# Reading a nanobody interface with a Clostridium spore coat protein

The target is a Clostridium spore coat protein: MTNIKSADKQIEENNLRVIKDELGYEALMNKKYDLYAQYCTNPELKNLCQQGAATHKQNFNQLKSYIESHQ

The starting nanobody, numbered sequentially along its chain, is: EVQLVESGGRLVRTGGSLRLSCAASGYTLGDAMYGWFRQAPGKEREVVAAIFIPDGPVWYADSVKGRFTISRDNAKNTVYLQMNSLKPEDTAVYYCARWEVEIGSSGGLRLEDYWGQGTQVTVSS

Predicted complex (target, then binder):
Amino acid sequence: MTNIKSADKQIEENNLRVIKDELGYEALMNKKYDLYAQYCTNPELKNLCQQGAATHKQNFNQLKSYIESHQ
Amino acid sequence: EVQLVESGGRLVRTGGSLRLSCAASGYTLGDAMYGWFRQAPGKEREVVAAIFIPDGPVWYADSVKGRFTISRDNAKNTVYLQMNSLKPEDTAVYYCARWEVEIGSSGGLRLEDYWGQGTQVTVSS
Repeated sequence: MTNIKSADKQIEENNLRVIKDELGYEALMNKKYDLYAQYCTNPELKNLCQQGAATHKQNFNQLKSYIESHQ
Repeated sequence: EVQLVESGGRLVRTGGSLRLSCAASGYTLGDAMYGWFRQAPGKEREVVAAIFIPDGPVWYADSVKGRFTISRDNAKNTVYLQMNSLKPEDTAVYYCARWEVEIGSSGGLRLEDYWGQGTQVTVSS
């Protein structure tokens, strides 16, 4: 009897490679928007940049949680 | 080294339209934020529009929203500001600025900022 729960949590190696690349992208974009925000003096534009940073951090955390739940 | 050249500023009548261009020359790669700034006599420089390259959002100050449109032509390394329904209070020197993200020697990120020399826009009554 195969371990269906263990097999269901496996991520195919090529898919894992793509997901790890996406993690790197989201982390980079989070840092880029943080830098843009630091240079903005207008509070509304700064807030837009901070929202961009938060969105990419959230995307990163969601991808990370997906990997952790699928080992 | 990136160089920015603004062009298109001139005298126009109230209600008129004008398109400003910001051409980037030199080596330009990766993500950037462009801003259009303006400075009227005796006032502080203010940002009126921004765009995030290549696929990010656009932003406008309330004073120009609905009248100004920022856009880009990536093949020409050029950012535009279309200004419609111009008012005398839009009279200013308009500056283009670009913030480019670079990878530092330690692997961290930093911004380089570049500014053009400005182009005069005058809106007559």

All structures here are computed, and all outcomes come from scoring their interfaces rather than from measurement.

## The binding loops against the target helices

What happens when the binder takes M33F/L109P, in CDR1 and CDR3?

Result: The design ranks worse, so the start remains the parent, the best design so far. In the parent, binder M33 lies against target Y36 and C40, and binder L109 against target L28, K31 and L35. The variant cannot be placed reliably, and the two mutations' effects cannot be separated.

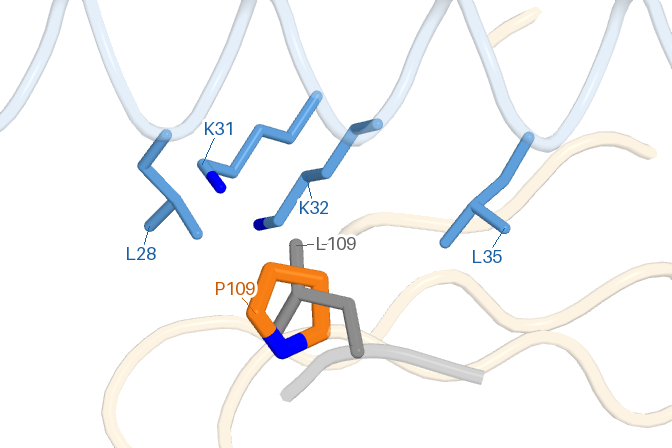
L109P laid onto the parent's pose, with the old side chain gray, the new one orange, and target L28, K31, K32 and L35 blue. Throughout, dashed lines are the polar contacts of just the one model drawn; only those that persist from model to model count as bonds in the text.

How does the binder fare with F52G in CDR2?

Result: It is a poorer predicted binder. The parent's F52 ring sits among target Y33, Y36, L45 and C49. Glycine probably leaves this aromatic, nonpolar patch unfilled, and no dependable binding mode emerges.

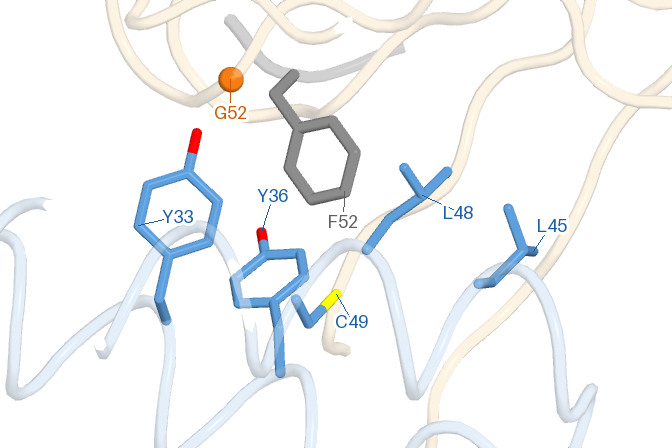
F52G among target Y33, Y36, L45 and C49.

What about D31R/A50V, in CDR1 and CDR2?

Result: The pair is inferior by the score, with an uncertain pose. Binder D31 forms a salt bridge with target K32, which arginine could turn into repulsion. Binder A50 already touches target L45, so valine might crowd it. Either mutation could be responsible.

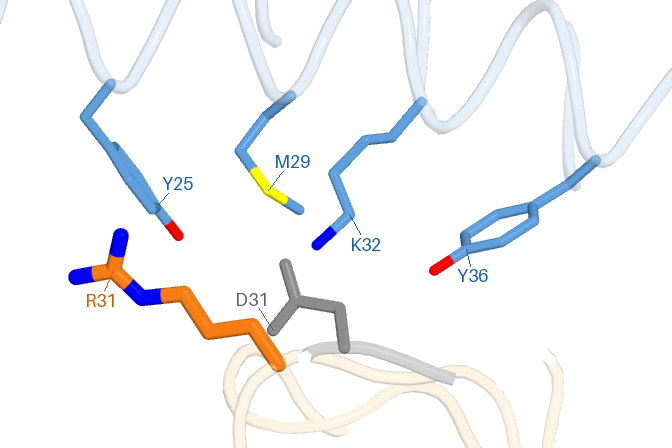
D31R near target Y25, M29, K32 and Y36.

Where does M33F/I53P, in the same two loops, leave the design?

Result: It ranks far worse and has no trustworthy placement. Phenylalanine again replaces the flexible methionine beside target Y36 and C40. Binder I53 makes no consistent target contact, but proline there might distort the backbone that positions its neighbour F52.

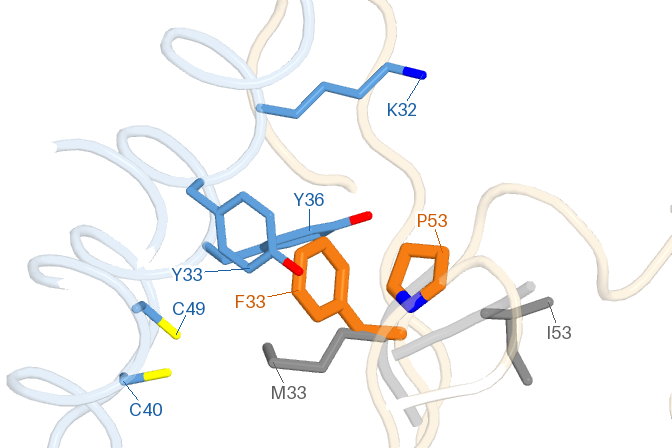
M33F/I53P laid onto the parent's pose near target Y33, Y36 and C40.

## The CDR2 face and its surroundings

What does P57L do in CDR2?

Result: The design ranks better and becomes the parent. Proline only grazes target Y33 and L48, whereas leucine rests against both, and binder D55 gains contact with target Y33. The longer nonpolar side chain appears to cover this surface more fully.

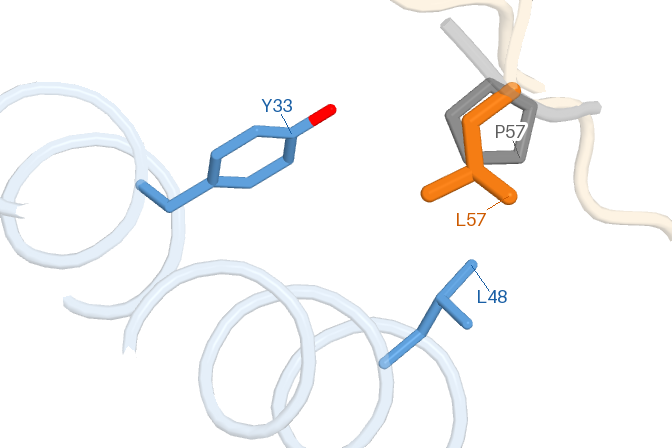
P57L beside target Y33 and L48.

With L57 carried forward, how does M33I/R110F, in CDR1 and CDR3, compare?

Result: This is a poorer predicted binder, and its position is unresolved. Isoleucine branches near the backbone and may fit target Y36 and C40 less easily than methionine. Binder R110 only brushes target L35, but its replacement may also contribute.

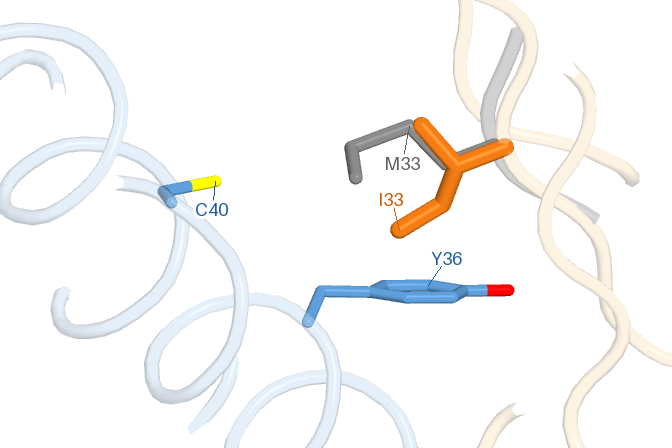
M33I laid onto the parent's pose beside target Y36 and C40.

What follows from F52W/I53Y, adjacent mutations in CDR2?

Result: The design is far inferior by the score. Tryptophan may be too large for the space that phenylalanine occupies among target Y33, Y36, L45 and C49, or the new tyrosine may disturb the loop. Without a reliable pose, both remain conjecture.

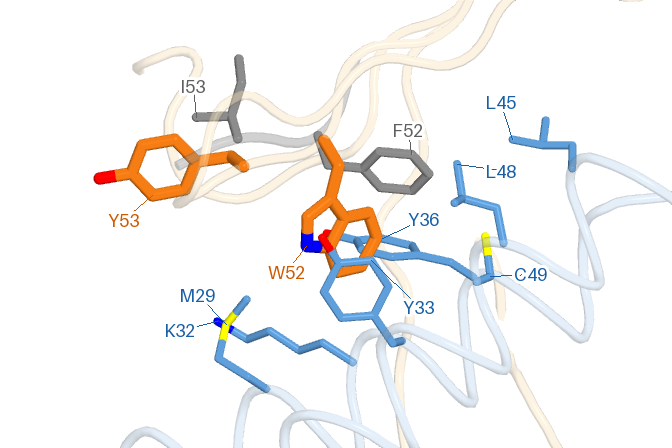
F52W/I53Y laid onto the parent's pose among target Y33, Y36, L45 and C49.

And W59D, farther along CDR2?

Result: It ranks far worse, with no convincing complex. The parent's tryptophan spans target N42, E44, L45 and L48. Aspartate probably loses that broad coverage while bringing a negative charge close to target E44.

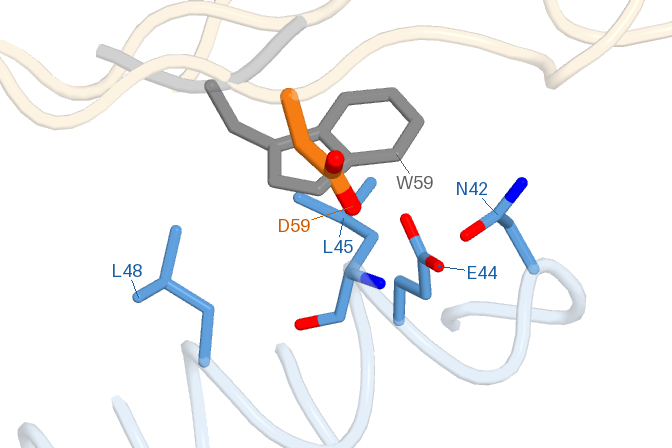
W59D near target N42, E44, L45 and L48.

## CDR3 along target L28 to Y39

How does the design respond to L109I in CDR3?

Result: It ranks about the same, and the parent stays. Leucine contacts target L28 and K31 in this parent, while isoleucine meets target L35 instead. Binder W99 also loses its packing against target Y39, yet these shifts have little net effect.

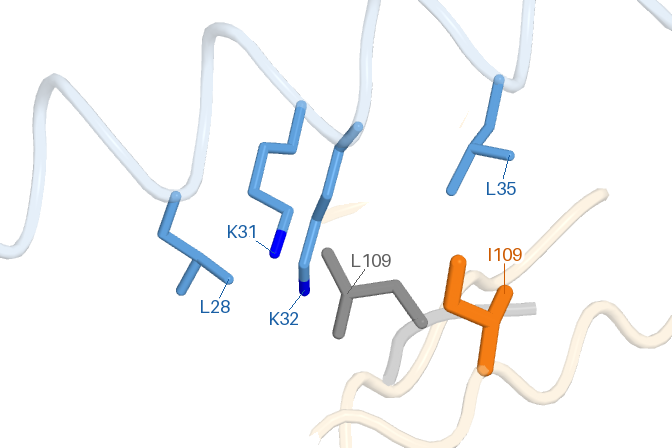
L109I beside target L28, K31 and L35.

What is the effect of A32I/L111A, in CDR1 and CDR3?

Result: A far poorer predicted binder emerges, with no settled pose. Binder L111 nestles against target L35, Y36 and Y39, a patch alanine is probably too short to cover. Binder A32 only skims target Y36, though isoleucine could cause crowding there too.

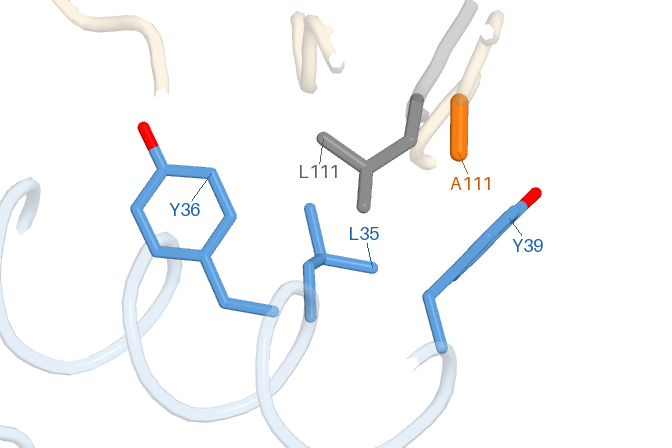
L111A laid onto the parent's pose beside target L35, Y36 and Y39.

What if CDR3 takes L109S?

Result: The design is superior by the score and is the new parent. Serine gives up leucine's contacts with target L28 and K31 and scarcely reaches target L35. Elsewhere, binder I103 gains contact with target K31, binder D31 meets target M29, and binder V101 forms a backbone hydrogen bond with target K32. Binder V47 and L111 lose contact with target L45 and Y36, respectively. The small side chain may let the loop settle more favorably.

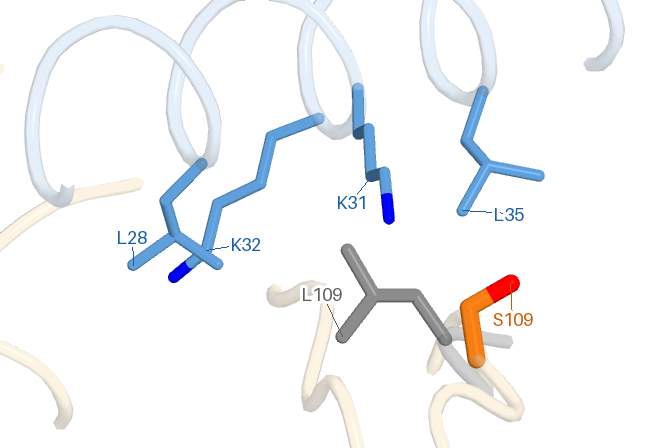
L109S near target L28, K31, K32 and L35.

How does W99I/I103E, also in CDR3, perform?

Result: It ranks better, and both mutations carry forward. At binder position 99, isoleucine loses tryptophan's hydrogen bond to target Y39 but lies against both Y36 and Y39. At 103, glutamate trades packing against target L28 and K31 for a salt bridge with K31. Binder V47 and L111 recover their lost contacts, while the D31 contact and V101 hydrogen bond just gained disappear. Neither mutation can be credited alone.

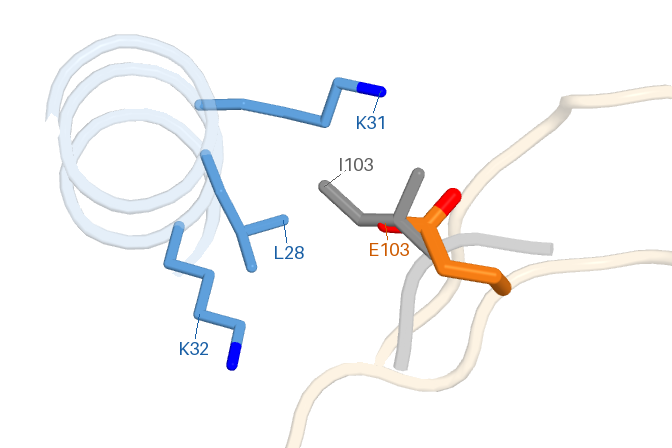
I103E beside target L28, K31 and K32.

## The margins of CDR1 and CDR2

What comes of A32Q/P54F, one mutation in each loop?

Result: The design ranks far worse and cannot be positioned with confidence. Binder A32 is only marginally in contact with target Y36, as is binder P54 with target Y25 and M29. These light contacts do not explain the drop, although the larger side chains might disturb loop shape.

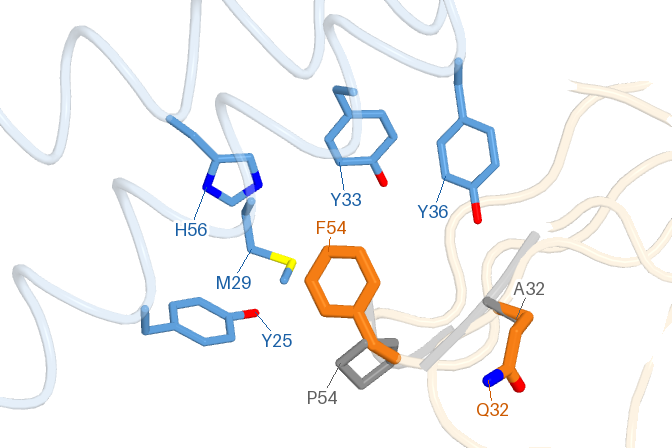
A32Q/P54F near target Y25, M29 and Y36.

And what of A32L/L57G in the same loops?

Result: This is a far poorer predicted binder, again of doubtful placement. Glycine removes the leucine that covers target Y33 and L48. Binder position 32, beside target Y36, may also need to stay small, but it is never mutated alone.

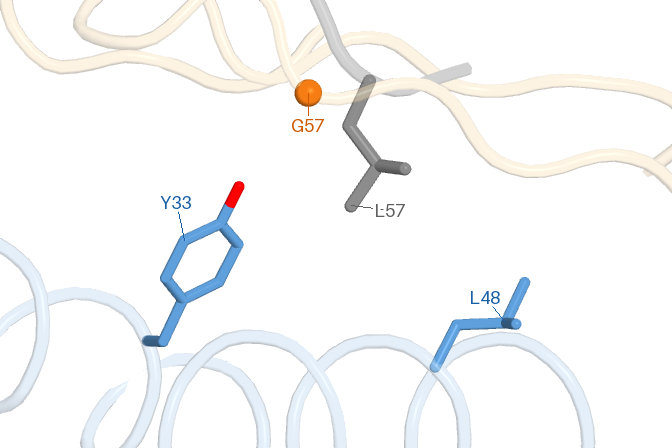
L57G beside target Y33 and L48.

## CDR3 beside target Y39 and K31

Where does S109P/D113E, both in CDR3, rank?

Result: It is inferior by the score, so the parent is kept. Proline presses against target L35, where serine only brushes K31 and L35. Glutamate preserves aspartate's hydrogen bond and packing with target Y39. The contacts offer no clear cause, though proline could restrict the loop.

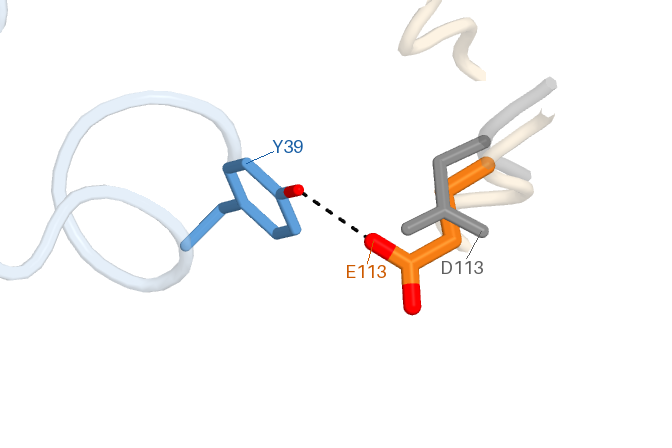
D113E beside target Y39.

What does E103I/E112Y do in the same loop?

Result: The design is a better predicted binder and replaces the parent. Isoleucine exchanges the salt bridge with target K31 for packing against L28, K31 and K32, plausibly using the lysines' nonpolar stems. Binder D31 regains target M29 and binder V101 its hydrogen bond, while binder L111 loses target Y36. Neither residue at binder position 112 holds a steady target contact, but an indirect contribution remains possible.

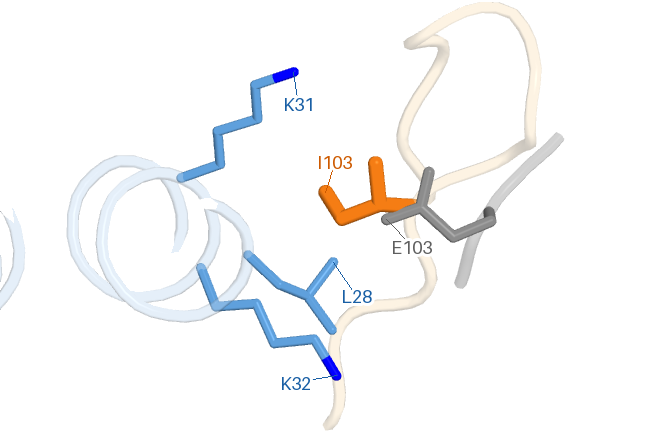
E103I beside target L28, K31 and K32.

## The whole interface

The best design carries P57L/W99I/L109S/E112Y, ranks far better than the start and has a confidently predicted interface: EVQLVESGGRLVRTGGSLRLSCAASGYTLGDAMYGWFRQAPGKEREVVAAIFIPDGLVWYADSVKGRFTISRDNAKNTVYLQMNSLKPEDTAVYYCARIEVEIGSSGGSRLYDYWGQGTQVTVSS

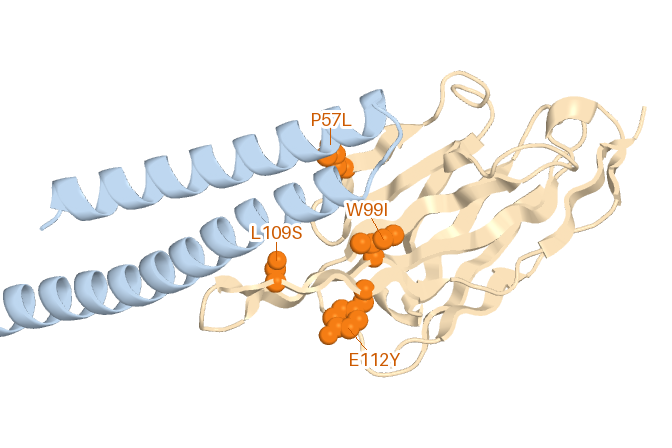
The whole final complex, with the target pale blue, the binder pale orange and side chains that differ from the start as orange spheres.

The predictions favor well-fitted nonpolar side chains across the target's helices. In CDR2, binder F52 supplies a ring among target Y33, Y36, L45 and C49, binder W59 covers target N42, E44, L45 and L48, and binder L57 extends the coverage at target L48. In CDR1, flexible M33 suits target Y36 and C40. In CDR3, I99, V101, I103 and L111 lay aliphatic side chains along the target helix from L28 to Y39, and serine is preferred to leucine at binder position 109.

Binder aspartates add polar contacts: D31 pairs with target K32, D55 hydrogen bonds to target Y33 and H56, and D113 to target Y39.

The predictions disfavor stripping the ring from binder F52 or making W59 acidic. Less certainly, because the evidence comes from paired mutations, they also disfavor reversing the charge of binder D31, enlarging A32, shrinking L111, and replacing M33, I53 or P54.